The target is ydhR, a putative mono-oxygenase from Actinomycetes, or possibly one domain of it. Its binding site consists of two helical stretches and their neighbouring loops.

Target sequence: MRIRIVTFGLTIPVESYNAHAVQIAPEFTAWPGLLGKWWLSDTVSATFGGVYLFASRRDADRSRETGLFQGLFANPALKDITVQEYDVLDTATAITAPTTQTSALQETP

Starting minibinder, 71 residues: GPSLASIIIRNIDFFLEASRDEELDFDYASLVARLEDLKERNASVAELEELRDDVTAKMEAYQKAQEEANQ

Co-folded model of the target and the binder:
Amino acid sequence: MRIRIVTFGLTIPVESYNAHAVQIAPEFTAWPGLLGKWWLSDTVSATFGGVYLFASRRDADRSRETGLFQGLFANPALKDITVQEYDVLDTATAITAPTTQTSALQETP
Amino acid sequence: GPSLASIIIRNIDFFLEASRDEELDFDYASLVARLEDLKERNASVAELEELRDDVTAKMEAYQKAQEEANQ
């Protein structure tokens, strides 16, 4: 598996971002191999963004070719954007994976 | 998925709507009019990126001015 960590600040009110994030979130469900996305809204550190879990490096790489990803860097509402990606230690992660997430992975053909 | 052009349009529209009530010294009416003209003409990604860059530069200039005022 592959993780992407995206962080950024806002040039707009947090409430506007949170509402917009909910509105656009369904579009990410079309990404092949996106197993989960945790949306960040940490007002204490003024840190926003997302943590993405991909089934493979190939799925993560293909997602970078989408307008949805490319538009991240084209958004005046966002500032100080950082992107980091890491391979997952799958064997250890499988031990700590939630039961619901493990069941979903077992149902793939 | 959505095209890059549609994403850029949505991002600019969202920024202008979400920032309207802030104390920013932007000419929102002019920027909104430019965006609507580009949408009506089915403008290229390159033309949309020019407006996006101008809006971003205005926001960056505003933020720099605010940082200097707070020193």

The binder's first helix lies across target Ile12, His20, Glu27 and the stretch from Gly67 to Ala77, while its third helix meets target Thr11, Ala74 and Pro76. All structures and binding outcomes here are computed, not measured. Each mutant is built on the running best, initially the starting design, and compared with it.

What does Phe14Thr do to affinity for the target?

Prediction: It reduces it. From the first helix, binder Phe14 reaches target Ile12, Ser16, His20 and Ala77, whereas threonine reaches only His20. A small polar side chain probably gives up useful nonpolar contact, with nothing added to compensate.

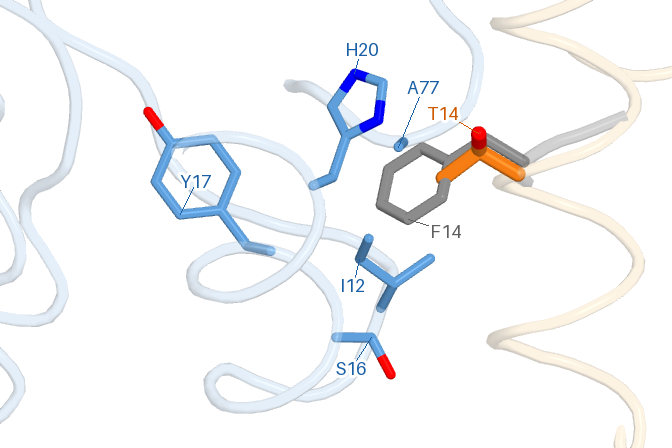
Phe14Thr, with the old side chain in gray, the new one in orange, and target Ile12, Ser16, Tyr17, His20 and Ala77 in blue. These views use one predicted model apiece and draw its polar contacts as dashes; the discussion ignores those that don't recur across predictions.

Where does Gln63Leu belong: stronger binder, weaker binder, or no change?

Prediction: No change. Binder Gln63, in the third helix, only grazes target Thr11 and Lys79, and leucine grazes Thr11 alone. Neither seems engaged enough here for polarity to matter.

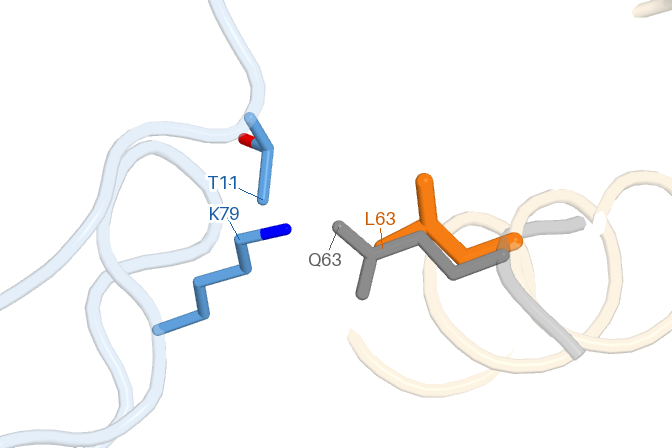
Gln63Leu beside target Thr11 and Lys79.

Does Leu4Ile + Phe15Leu lose or gain affinity relative to the running best?

Prediction: It loses a great deal. In the first helix, binder Leu4 rests against target Gly67 and Gln70, and binder Phe15 against target Ile12, Pro76 and Ala77. The mutant cannot be placed reliably on the target. Both substitutions remain hydrophobic, which suggests that shape matters, though either could be responsible.

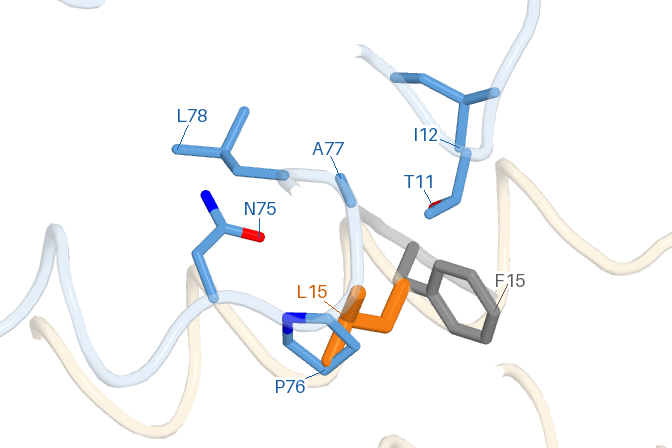
Phe15Leu laid onto the earlier design's pose, near target Ile12, Pro76 and Ala77.

Does Pro2Thr render the binder less effective at binding the target?

Prediction: Yes, less effective. Binder Pro2, in the opening loop, brushes target Glu27 and Gly67, and threonine brushes only Glu27. Such faint contacts hardly explain the loss; perhaps proline's rigidity helps organize the start of the helix.

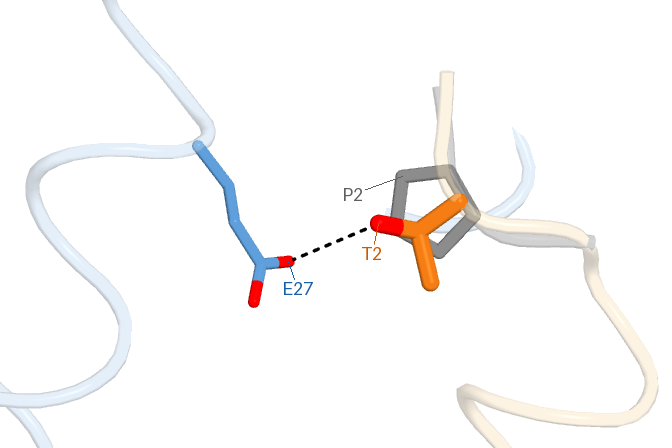
Pro2Thr beside target Glu27.

What is the expected binding outcome of Ala33Arg?

Prediction: Probably unchanged binding. Position 33 lies in the binder's second helix, where neither alanine nor the long, charged arginine makes lasting contact with the target.

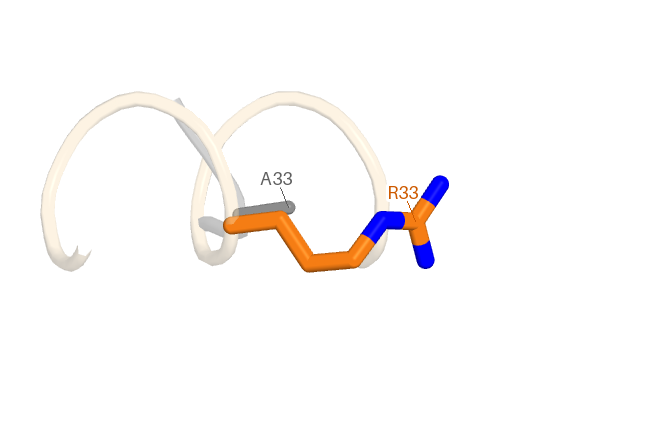
Ala33Arg, with no target residue close enough to draw.

For binding to the target, is Arg52His an upgrade or a downgrade?

Prediction: A large upgrade, and it becomes the running best. Binder Arg52, in the third helix, lies against target Ala74 and Pro76. Histidine keeps both contacts, adds target Asn75 and hydrogen-bonds to its backbone. The binder's own Ile12 also settles against target Pro76. The compact ring probably fits this loop better than a long, flexible arginine, holding a polar nitrogen where the backbone can use it.

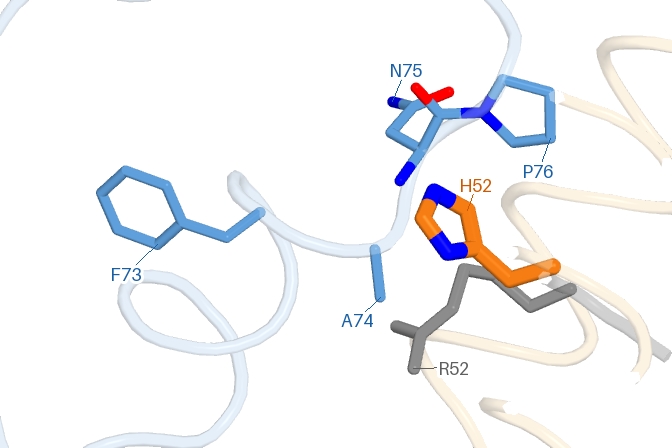
Arg52His with target Phe73, Ala74, Asn75 and Pro76.

With His52 now in place, what does Ser6Glu do to affinity?

Prediction: It leaves it about the same. Although position 6 belongs to the binder's first helix, neither serine nor glutamate steadily touches the target, so the added charge has no evident partner there.

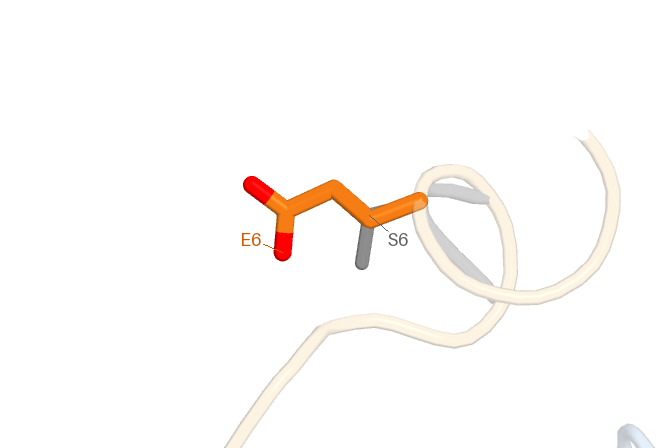
Ser6Glu, with no target residue near enough to show.

Is Ile7Phe + Ala18Ile a stronger binder, a weaker binder, or no different?

Prediction: A much weaker binder. Binder Ile7 sits against target Gly67 and Gly71, and binder Ala18, farther along the first helix, against target Ile12. No dependable bound arrangement emerges for the mutant. Glycines let a partner approach closely, and extra bulk at either binder position might spoil that fit, but the two effects cannot be separated.

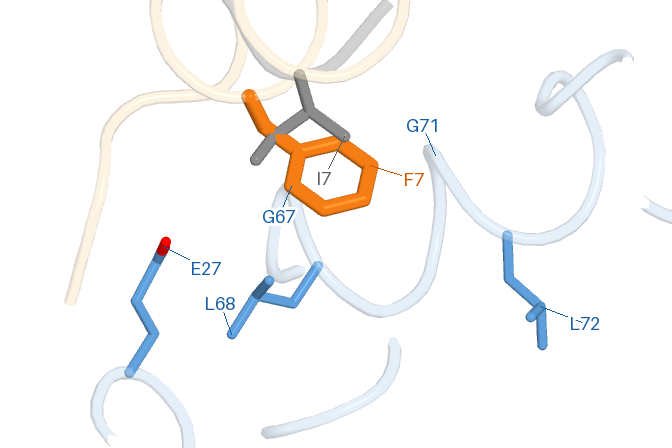
Ile7Phe with target Glu27, Gly67, Leu68, Gly71 and Leu72.

Does Leu4Lys + Phe15Ile gain affinity or lose it?

Prediction: It loses affinity heavily. One substitution puts a charge where the binder meets target Gly67 and Gln70, and the other removes the ring that meets target Ile12, Pro76 and Ala77. The mutant's placement is too uncertain to read new contacts, and this pair alone cannot assign blame.

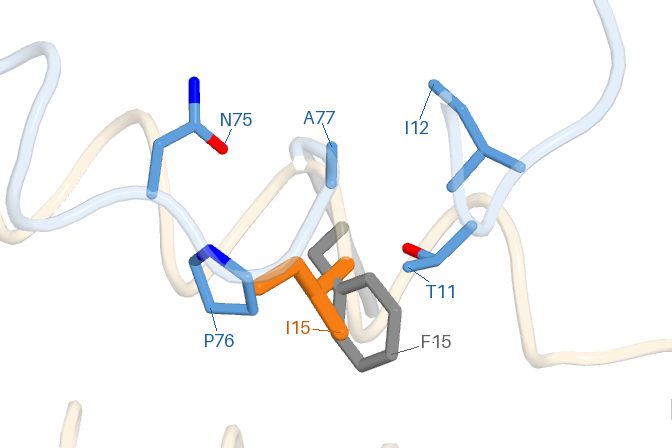
Phe15Ile laid onto the earlier design's pose, near target Ile12, Pro76 and Ala77.

Does Leu4Gln make the binder less effective?

Prediction: Yes, less effective. Glutamine keeps leucine's contacts with target Gly67 and Gln70 and adds a hydrogen bond to the latter, while binder Ile7 trades target Gly71 for Leu68. A polar group must shed water to enter an interface, and the new bond may not repay that cost.

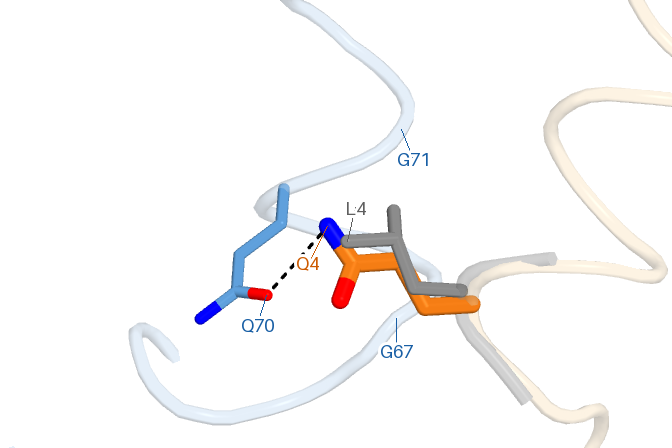
Leu4Gln with target Gly67, Gln70 and Gly71.

What should we expect from Phe15Ile on its own?

Prediction: Probably greatly diminished binding. Binder Phe15 spans two target loops, touching Ile12 in one and Pro76 and Ala77 in the other. With isoleucine, no reliable complex emerges, plausibly because a shorter, branched side chain cannot cover the same surface. This substitution suffices for a large predicted loss, so the earlier pairing tells us little about Leu4Lys.

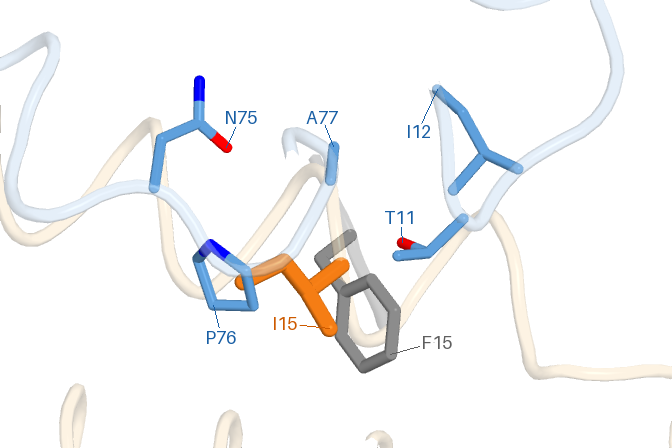
Phe15Ile overlaid on the earlier design's pose, with target Thr11, Ile12, Asn75, Pro76 and Ala77.

Is Glu22Val + Val55Tyr an upgrade or a downgrade for binding?

Prediction: A large downgrade. Binder loop position 22 still touches target Pro13, and position 55 in the third helix still touches target Pro76, but binder Ile12 loses its contact with that same Pro76. The bulky tyrosine may crowd this patch, although neither substitution is tested alone.

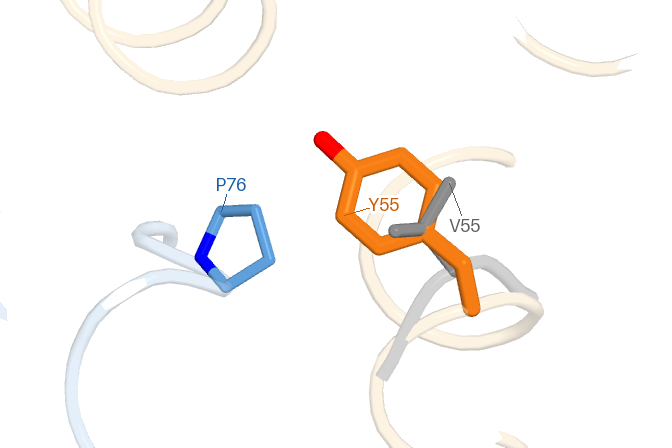
Val55Tyr beside target Pro76.

What does Asn11Gln + Phe14His do to affinity?

Prediction: It reduces it sharply. Binder Asn11, in the first helix, hydrogen-bonds to the backbone of target Gly71 and Ala74 and touches Asn75, while binder Phe14 covers the patch around target His20. The mutant has no trustworthy position on the target. Glutamine's extra carbon could misalign the bonds, or histidine could be too polar for its patch.

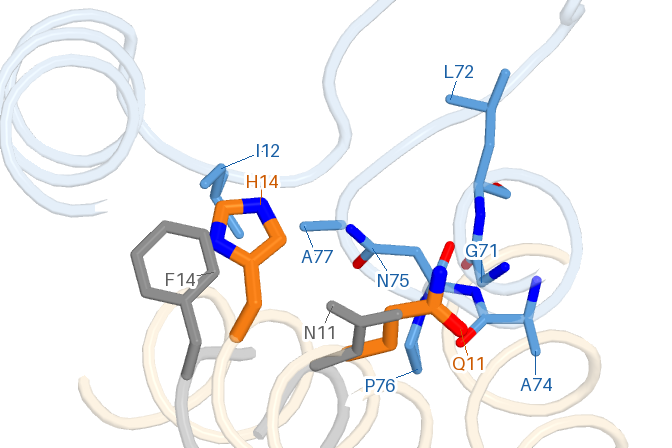
Asn11Gln + Phe14His laid onto the earlier design's pose, near target Ile12, Gly71, Ala74, Asn75 and Ala77.

How would you sort Glu22Gln + His52Arg: stronger binder, weaker binder, or no change?

Prediction: Weaker binder. Restoring arginine removes the contact and backbone hydrogen bond with target Asn75. Binder Ile8 and Asn11 also let go of target Ala74, and binder Ile12 of target Pro76. Meanwhile, binder position 22 exchanges target Pro13 for a hydrogen bond to the backbone of Thr11, and binder Arg10 gains target Ile24. Given the earlier result for Arg52His alone, the reversal is the likelier cause.

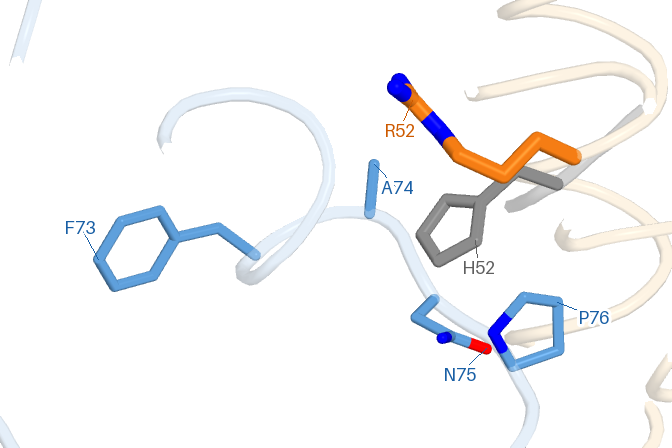
His52Arg with target Phe73, Ala74, Asn75 and Pro76.

Relative to the running best, does Glu22Phe + Asp25Gly lose or gain affinity?

Prediction: Neither gain nor loss. Phenylalanine keeps glutamate's contact with target Pro13 and adds target Ile12, while binder loop position 25 has no lasting contact either way. An additional hydrophobic contact need not improve predicted binding.

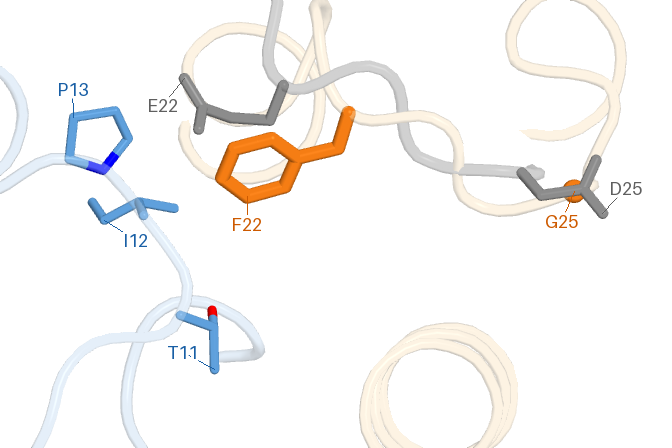
Glu22Phe + Asp25Gly with target Thr11, Ile12 and Pro13.

Does Phe14Trp + Ala18Val leave the binder less effective?

Prediction: No, about equally effective. Tryptophan keeps target Ile12, His20 and Ala77 and swaps Ser16 for Tyr17. Valine retains target Ile12 and picks up Ser16. Elsewhere, binder Ile7 gains target Leu68 and binder Arg10 loses target His20. This patch seems to accommodate the larger pair by redistributing contacts.

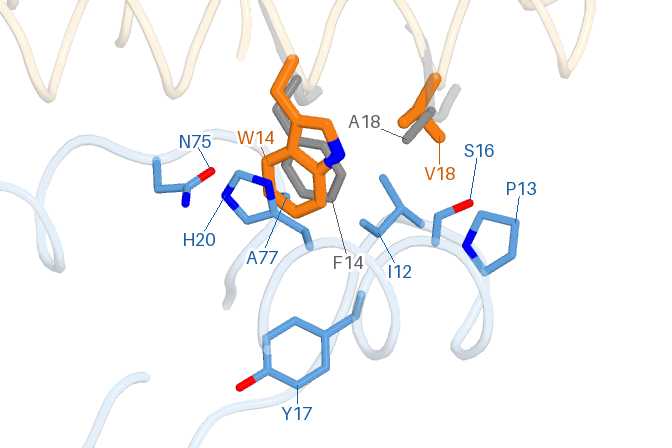
Phe14Trp + Ala18Val near target Ile12, Ser16, Tyr17, His20 and Ala77.

What binding outcome is expected for Ile8Leu?

Prediction: Probably diminished binding. Both side chains reach target Ala74 from the first helix. Binder Ile7 even gains target Leu68, and binder Asn11 a hydrogen bond to target Asn75. The contacts do not explain the loss.

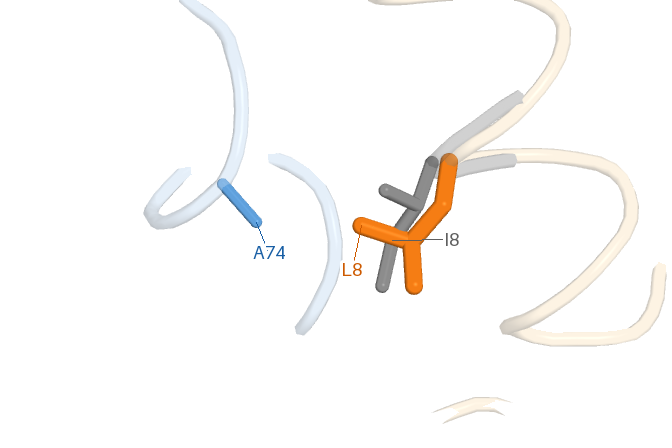
Ile8Leu beside target Ala74.

For binding, is Phe14Val + Ser19Val an upgrade or a downgrade?

Prediction: An upgrade, and both substitutions join His52 in the running best. Binder Val14 keeps only target His20, while Val19, also in the first helix, grazes target Thr11 and Ile12 where serine has no steady contact. Binder Ile7 gains target Leu68, binder Gln63 hydrogen-bonds to the backbone of target Thr11, and binder Glu22 leaves target Pro13.

Threonine at position 14 keeps the same contact as valine yet is predicted to weaken binding, so shrinking the side chain is not a sufficient explanation. Valine's nonpolar surface, the substitution at 19 or a resettling of the binder may account for the difference, and the credit stays with the pair.

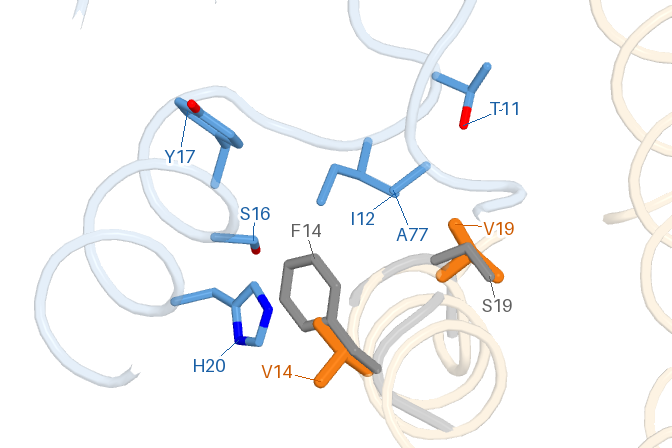
Phe14Val + Ser19Val with target Thr11, Ile12, Ser16, Tyr17, His20 and Ala77.

What does Ile7Asn do to affinity for the target?

Prediction: It reduces it greatly. Binder Ile7 now lies against target Gly67 and Leu68, and with asparagine the binder cannot be positioned with any certainty. A polar amide is probably a poor match for this nonpolar surface.

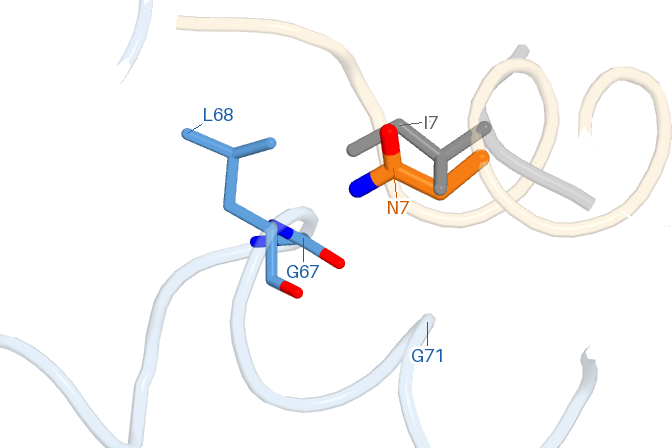
Ile7Asn laid onto the earlier design's pose, with target Gly67, Leu68 and Gly71.

The best design overall carries Phe14Val + Ser19Val + Arg52His. It is predicted to bind far better than the starting design, and its interface is modelled with confidence.

Final sequence: GPSLASIIIRNIDVFLEAVRDEELDFDYASLVARLEDLKERNASVAELEELHDDVTAKMEAYQKAQEEANQ

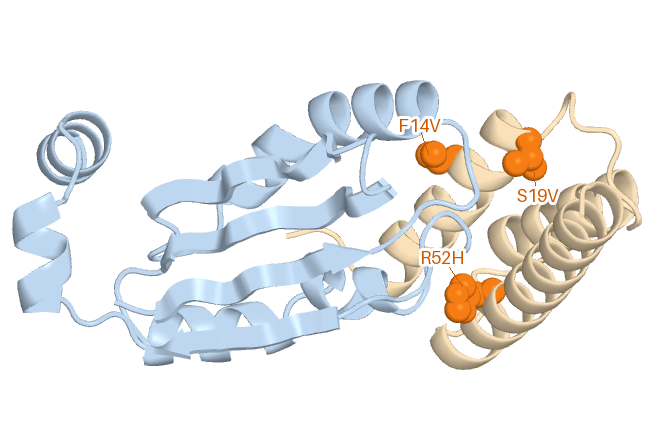
The whole final complex, with the target in pale blue, the binder in pale orange, and the side chains of Phe14Val, Ser19Val and Arg52His as orange spheres.

So what does this target want from a binder? Along the first helix, the predictions favor nonpolar side chains of particular shapes: Leu4 and Ile7 around target Gly67, Ile8 on target Ala74, and the aromatic Phe15 between target Ile12 and Pro76. Binder Ile12 and Val55 also meet target Pro76, binder Ala18 meets target Ile12, and binder Met59 meets target Thr11. Position 14 is more flexible, accepting a ring or, in the best design, valine together with Val19.

The favored design also offers polar groups to the target's backbone: His52 to target Asn75, Asn11 to target Gly71 and Ala74, and Gln63 to target Thr11. Of these, only His52 has its benefit shown by a single substitution. Binder Arg10 forms a salt bridge with target Glu27, though its worth is untested.

The predictions argue against polar amides at binder positions 4 and 7, threonine at 2 or 14, leucine at 8, isoleucine at 15 and arginine at 52. They also disfavor, as pairs, Ile7Phe + Ala18Ile, Glu22Val + Val55Tyr and Asn11Gln + Phe14His. Above all, they favor a close nonpolar fit and well-placed backbone hydrogen bonds around the target loop from Ala74 to Ala77.